# Fitting a nanobody to a cytidyltransferase-like protein

A loop tryptophan stands out on this target, a cytidyltransferase-like domain-containing protein from the Parcubacteria group. Four side chains of the starting nanobody gather around it, and the rest of the site is also mostly loops, with a few strand and helix residues. Every structure and outcome here is computed, so the verdicts reflect predictions rather than measured affinities.

The target sequence: MKKVVVFGIFDGVHDGHRSLFKQAKEHGDELIVIVGRDSASLRWKNKKPRHSEETRRGLVSKEKGVDSAVLGDEEQSSYKVLEDINPDIICLGYDQNSLEKDIREWFLKTGSDTPLVHLKPYQPETNHNSLRK

The starting nanobody, 119 residues long: EVQLVESGGGVVQPGGSLRLSCAASGFTFIIFSMSWVRQAPGKGPEWVSSIYAGDGYTLYADSVKGRFTISRDNSKNTLYLQMNSLRPEDTALYYCAKEGMFDGVIDYSSQGTLVTVSS

Modelled complex:
Amino acid sequence: MKKVVVFGIFDGVHDGHRSLFKQAKEHGDELIVIVGRDSASLRWKNKKPRHSEETRRGLVSKEKGVDSAVLGDEEQSSYKVLEDINPDIICLGYDQNSLEKDIREWFLKTGSDTPLVHLKPYQPETNHNSLRK
Amino acid sequence: EVQLVESGGGVVQPGGSLRLSCAASGFTFIIFSMSWVRQAPGKGPEWVSSIYAGDGYTLYADSVKGRFTISRDNSKNTLYLQMNSLRPEDTALYYCAKEGMFDGVIDYSSQGTLVTVSS
């Protein structure tokens, strides 16, 4: 029984997100989505999310391939949610380089060595655009 | 590589209108929510409007609601901002921004397009 996690804000779930959920689920038996709190989504002056964190969690929990959705930690970089879940694999989206760095620093502090797997972006039709990298 | 190129800025009188365009390339436009952000002289960046991928839901800052309309043309990889009833406080450098898939991080910086509203 492999537990796989993915992180995100998910303020409105669309086909790009569903592609990433499908990819993550293929790496294990149980996909647990960690939905960021409202405090994590407030990056711009005067911007607020479309949906509250509990609404976002609830909408994600209903998506195909998602076995459960939980809220992330209140304290940035604490990763108590990872200790609670104890996942076998952490899947990272292609735009989560800062999160990857932060998780690897947490690994150094705690001695964790959970595999990190990078997911590919959704491409609704075949597109060999190597320039994306 | 990701590229966002803004155009349509200029000098207008109060009450005037402008339409900004943002041509996007180097990424799959239709799967990303897009935003307009502005920066007035001597101030930090201010979010203006967003349009969501998928259902096209739109959000506006209170200061522009009712005057500005965000839209996108996915077949042309282009984001638009129709700005009506412009005021001097709308004077700013306007940027389009690609929102990150998972955490809303802007993946690319651009030059922006200058909008000056003066009598």
């Amino acid at each position: 029984m492999k537990k796989v996690v993915v992180f995100g804000i998910f303020d409105g779930v669309h086909d790009g997100h569903r592609s990433l959920f499908k990819q993550a689920k293929e790496h294990g038996d149980e996909l647990i989505v960690i939905v960021g709190r409202d405090s994590a989504s407030l990056r711009w002056k005067n911007k607020k999310p479309r949906h509250s964190e509990e609404t976002r969690r609830g909408l994600v929990s209903k998506e195909k391939g998602v076995d459960s959705a939980v809220l992330g930690d209140e304290e940035q970089s604490s990763y108590k949610v990872l200790e609670d879940i104890n996942p076998d694999i952490i899947c990272l989206g292609y735009d989560q380089n800062s999160l990857e760095k932060d998780i690897r620093e947490w690994f150094l502090k705690t001695g964790s060595d959970t595999p990190l797997v990078h997911l590919k972006p959704y491409q609704p039709e075949t597109n060999h655009n190597s320039l994306r990298k | 590589e990701v590229q966002l190129v803004e155009s349509g800025g200029g000098v207008v009188q109060p009450g005037g209108s402008l339409r900004l365009s943002c041509a996007a390339s180097g990424f799959t436009f239709i799967i990303f929510s897009m935003s307009w952000v502005r920066q007035a002289p001597g101030k930090g960046p201010e979010w203006v409007s967003s349009i969501y991928a998928g259902d096209g839901y739109t959000l506006y800052a209170d200061s522009v609601k009712g005057r500005f309309t965000i839209s996108r043309d996915n077949s042309k990889n282009t984001l638009y901002l129709q700005m009506n009833s412009l005021r001097p406080e709308d004077t700013a450098l306007y940027y389009c921004a690609k929102e990150g898939m998972f955490d809303g991080v802007i993946d690319y910086s651009s030059q922006g397009t200058l909008v000056t509203v003066s009598s």

Numbering runs sequentially along each chain, with no antibody scheme, making that target tryptophan W44. Each candidate carries a replacement in the binder and is compared with the template, the best design so far.

1. Binder D55 forms a salt bridge with target R50. Would D55E make the nanobody bind any differently from the template? Yes, it is predicted to bind more weakly. No reliable pose emerges, but since glutamate keeps the charge, its extra length may be the problem.

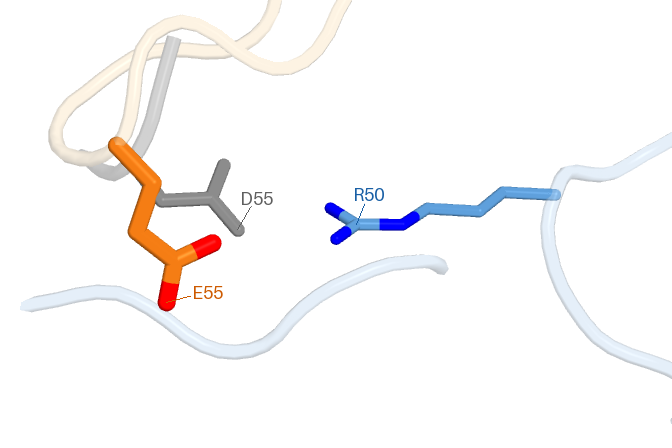
D55E laid onto the template's pose, with the old side chain gray, the new one orange and target R50 blue. Only one of the repeated predictions is pictured each time, with dashes for its possible hydrogen bonds; the text follows the consensus of the predictions, so the two can differ.

2. Binder G26 has no steady contact with the target. Does G26R help or hurt? Neither, according to the prediction. The arginine finds no lasting partner either, probably because it lies outside the interface. Binder V105 loses its contact with target R43 at no apparent cost.

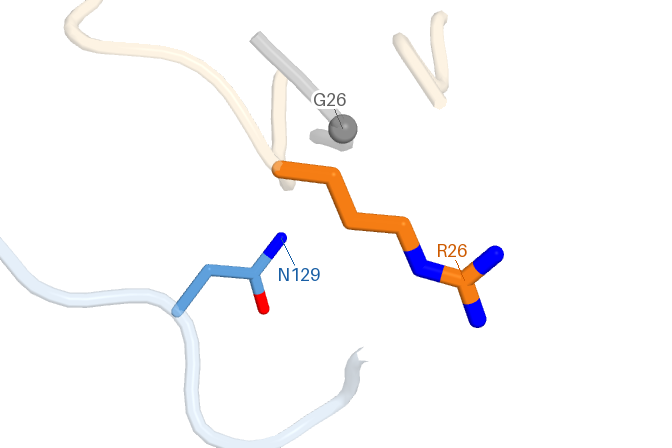
G26R, shown with target N129.

3. Binder M101 lies against target H14, G16, H17 and Y94, with backbone hydrogen bonds to H17 and D95. Should the M101D candidate bind worse than the template? Yes, its predicted binding is worse. The complex cannot be modelled with confidence. A short, charged side chain is probably a poor substitute for methionine's flexible, nonpolar one.

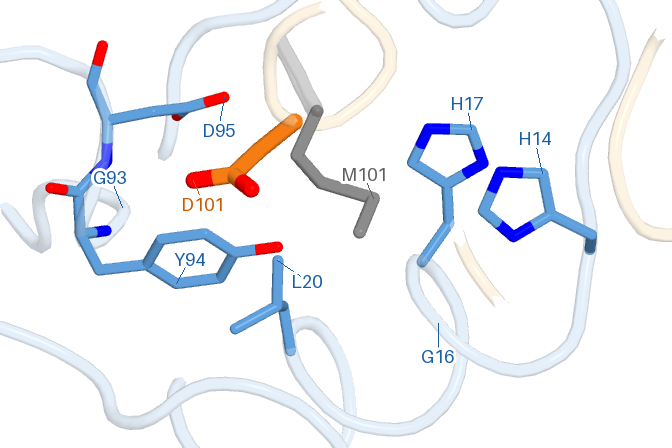
M101D laid onto the template's pose, with target residues including H14, H17, Y94 and D95.

4. Binder F102 nestles among target V6, G8, F10, L20, G93 and Q96, and its backbone hydrogen-bonds to that of I9. Would you expect F102K to loosen the nanobody's hold? Yes, the computed hold loosens. There is no dependable pose to inspect, but burying a charge in this largely nonpolar pocket is likely to be costly.

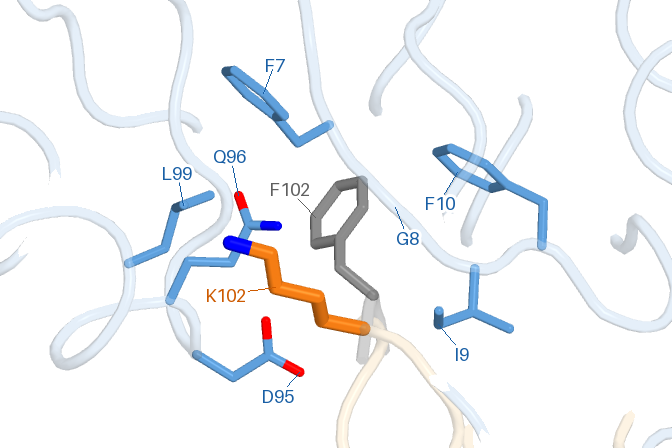
F102K laid onto the template's pose, with target residues including G8, I9, F10 and Q96.

5. Binder A53 rests against target H14. Would A53H change how well the nanobody binds? Yes, binding is expected to weaken. The new contacts are uncertain, though a ring may simply be too big where a methyl group fits.

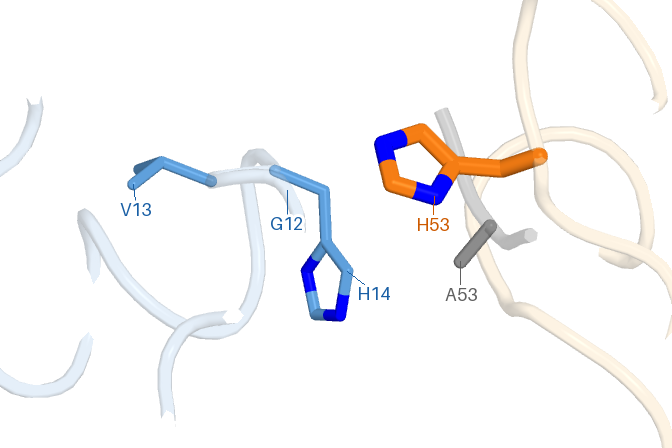
A53H, shown with target G12, V13 and H14.

6. G26N puts a small amide on the binder glycine that has no steady target partner. Does it help or hurt? Neither, as predicted binding stays about level. The asparagine also makes no consistent contact. Elsewhere, binder I31 gains a backbone hydrogen bond to target H14, while binder V105 lets go of target R43.

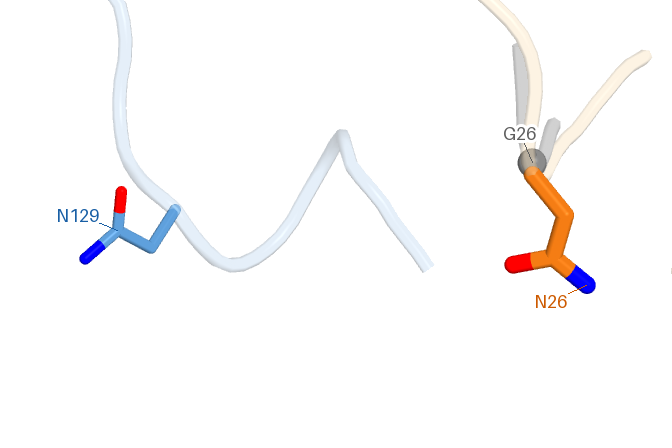
G26N, shown with target N129.

7. A53K replaces the binder alanine beside target H14 with a long, positive side chain. Should this candidate bind worse than the template? Yes, it is predicted to. Its placement is unresolved, but with histidine and lysine both doing poorly, limited room is a plausible common cause.

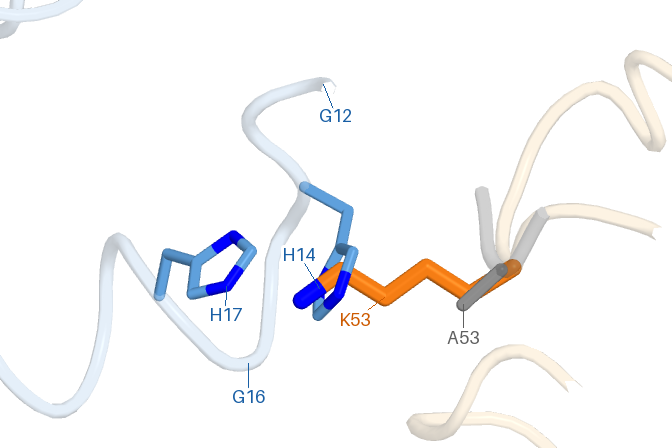
A53K laid onto the template's pose, with target G12, H14, G16 and H17.

8. Binder V105 leans on target R43. Would you expect V105T to loosen the hold? No, the modelled hold tightens, and this candidate becomes the template. Threonine only grazes R43, so the contacts do not explain the gain. Its hydroxyl may suit these polar surroundings better than valine's methyl group.

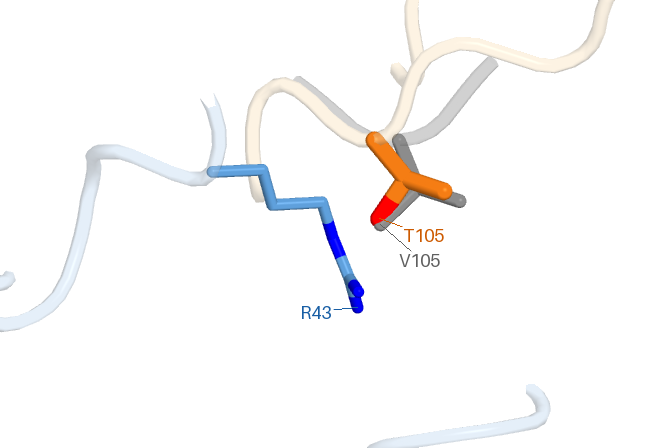
V105T, shown with target R43.

9. In the new template, binder F102 touches target F10, L20, G93 and Q96 and keeps its backbone bond to I9. Would F102H make any difference to binding? No, essentially none is predicted. The pose shifts, however. Histidine hydrogen-bonds to target Q96 and the backbone of F7, makes a backbone bond to D95, and touches G8, F10 and Q96. Binder D103 and G104 gain hydrogen bonds to target D11 and R43 respectively, while binder F32 leaves target Y94 and binder M101 stops pressing on target H14 and H17. The gains and losses appear to cancel, and the template keeps F102.

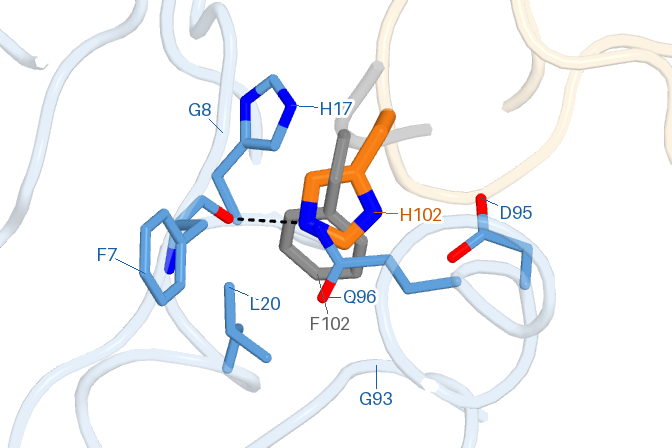
F102H, shown with target residues including F7, G8, D95 and Q96.

10. Binder F32 sits against the ring of target Y94. Does F32L help or hurt? It hurts predicted binding badly. No trustworthy pose results. Leucine is still hydrophobic, which suggests that the size or flat face of an aromatic ring matters here.

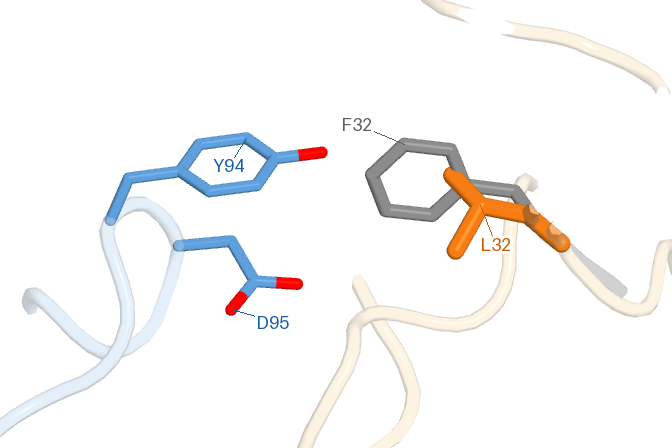
F32L, shown with target Y94 and D95.

11. Binder Y52 hydrogen-bonds to target D11 and lies against both D11 and R50. Should the Y52S candidate bind worse than the template? No, it is expected to bind about as well. Serine loses D11 and only brushes R50, so the tyrosine's contacts seem to bring little net benefit. The template is unchanged.

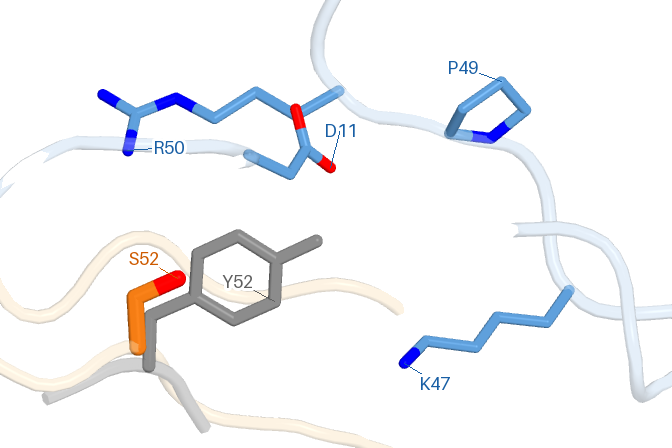
Y52S, shown with target D11, K47, P49 and R50.

12. D55M removes the binder charge that pairs with target R50. Would you expect it to loosen the hold? Yes, the predicted hold loosens sharply. The bound arrangement is uncertain, but methionine cannot form a salt bridge, and that loss is the likely cause.

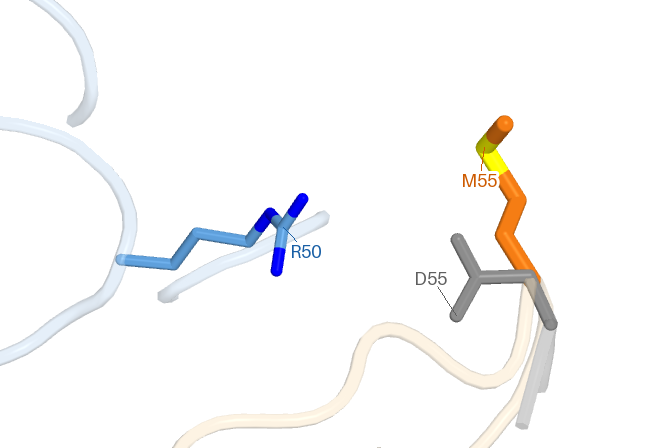
D55M, shown with target R50.

13. Binder M101 now touches target H14, G16, H17 and L20, with backbone bonds to H17 and D95. Would M101N leave the nanobody binding any differently? Yes, far more weakly in the prediction. No convincing pose is found. Asparagine is neutral, so charge alone cannot account for both losses at this position. The methionine's reach and nonpolar surface probably matter.

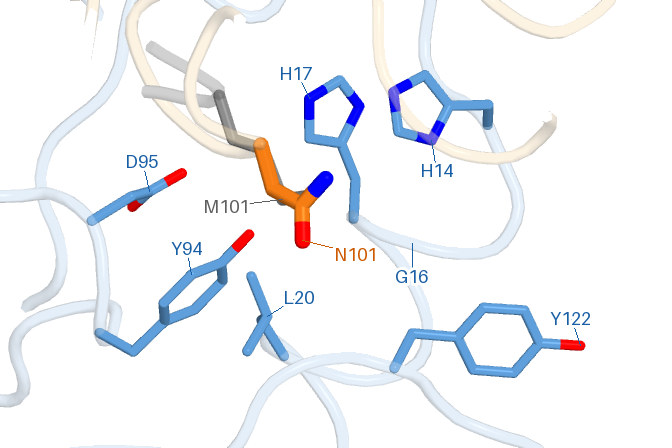
M101N, shown with target residues including H14, G16, H17 and L20.

14. Binder T105 makes only glancing contact with target R43. Does T105W help or hurt? It hurts, with a large drop in computed binding. Tryptophan can stack on arginine, but no reliable pose supports that here. The position may lack room for so large a ring system.

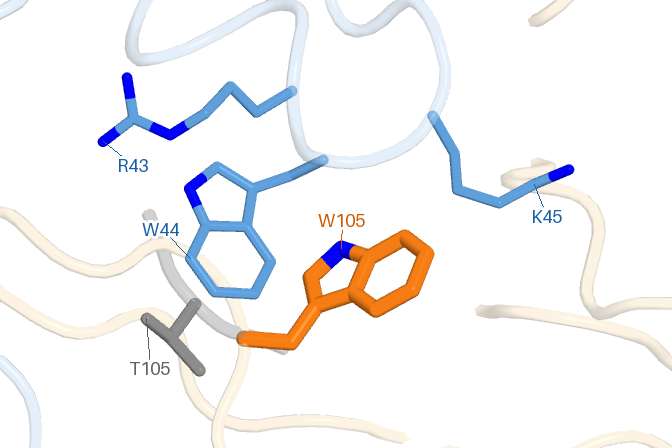
T105W, shown with target R43, W44 and K45.

15. D55Q offers target R50 a neutral amide in place of its salt-bridge partner. Should this candidate bind worse than the template? Yes, it is predicted to bind far worse. Its contacts cannot be assigned with confidence. Together with glutamate and methionine, it suggests that the position needs both a negative charge and a short side chain.

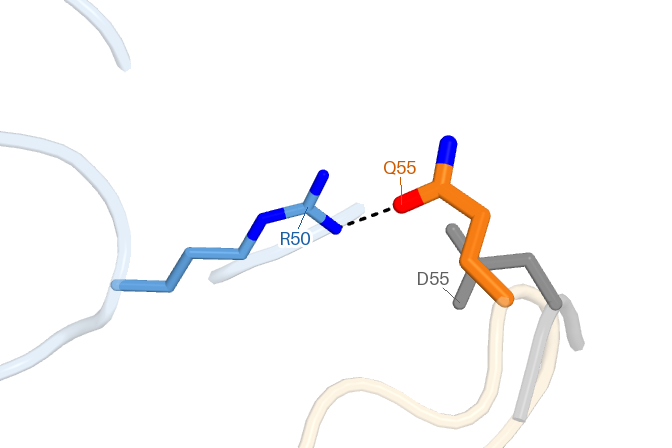
D55Q, shown with target R50.

16. F102Y adds a hydroxyl to the binder ring lodged among target F10, L20, G93 and Q96. Would you expect it to loosen the hold? No, the predicted hold tightens greatly, and the replacement joins V105T in the template. Tyrosine keeps the backbone bond to target I9 and touches L20, G93, Y94, D95 and Q96. Elsewhere, binder I31 reaches target P124, binder M101 stops resting on target H17, and binder D107 approaches the like-charged target D95. The hydroxyl shows no hydrogen bond of its own, so the gain may come from better seating against the target's 93–96 loop.

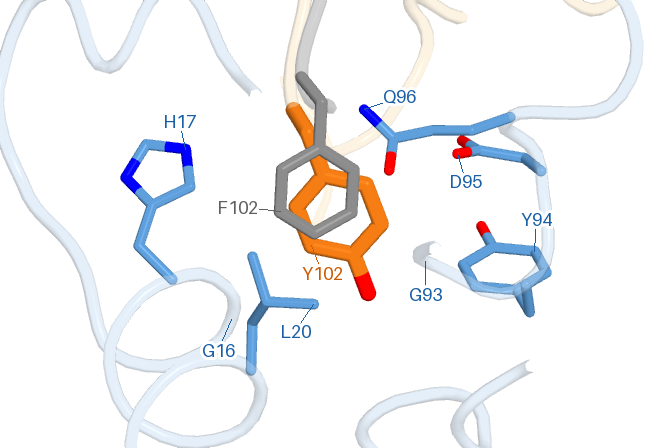
F102Y, shown with target residues including L20, G93, Y94, D95 and Q96.

17. Binder Y57 lies along target R50. Would Y57E make the nanobody bind any differently from the template? Yes, it is modelled to bind more weakly. Glutamate keeps the contact and even adds a salt bridge to R50, while binder Y52 loses its hydrogen bond and packing with target D11. Y52S gives up D11 harmlessly in an earlier template, so that loss is a doubtful explanation. Perhaps R50, already paired with binder D55, gains more from a ring than from a second acid.

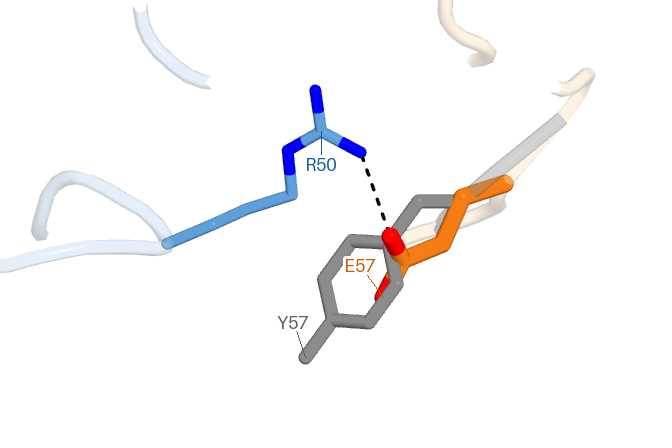
Y57E, shown with target R50.

18. F32Y adds a hydroxyl to the binder ring that meets target Y94. Does it help or hurt? It helps predicted binding, and this candidate becomes the template. Tyrosine stays against Y94 and adds a hydrogen bond to it, probably reinforcing the aromatic contact that leucine cannot supply.

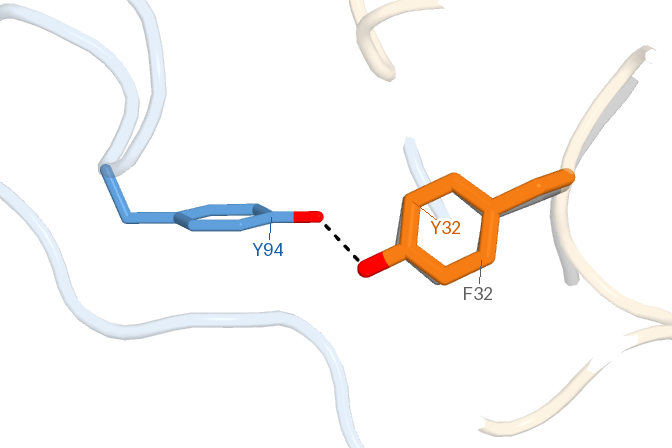
F32Y, shown with target Y94.

The best design overall is F32Y+F102Y+V105T. It has a confidently modelled interface and is predicted to bind far better than the starting nanobody.

Its sequence: EVQLVESGGGVVQPGGSLRLSCAASGFTFIIYSMSWVRQAPGKGPEWVSSIYAGDGYTLYADSVKGRFTISRDNSKNTLYLQMNSLRPEDTALYYCAKEGMYDGTIDYSSQGTLVTVSS

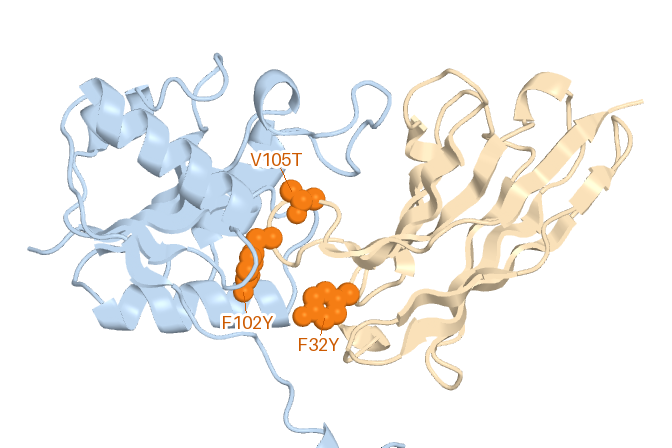
The whole final complex, with the target pale blue, the binder pale orange and the side chains from F32Y+F102Y+V105T as orange spheres.

What does this target want from a binder? The predictions favor an aromatic ring at binder position 102, in the pocket lined by target F10, L20 and the 93–96 loop, with tyrosine ahead of phenylalanine and histidine. Beside it they favor methionine at 101, and tyrosine at 32 to meet target Y94. At target R50, they favor a short acid at binder 55 and a ring at 57. Small side chains do best at binder 53 and 105: alanine and threonine, respectively.

In the final model, binder V37, P45, W47 and I106 surround target W44, and binder E99 pairs with target K47, although no candidate tests these positions. Binder positions 26 and 52 tolerate the replacements tried.

The predictions argue against lysine at 102, short polar residues at 101, leucine at 32, bulk at 53 or 105, and lengthening or neutralizing D55. They also discourage trading the ring at 57 for glutamate, even though it adds a salt bridge.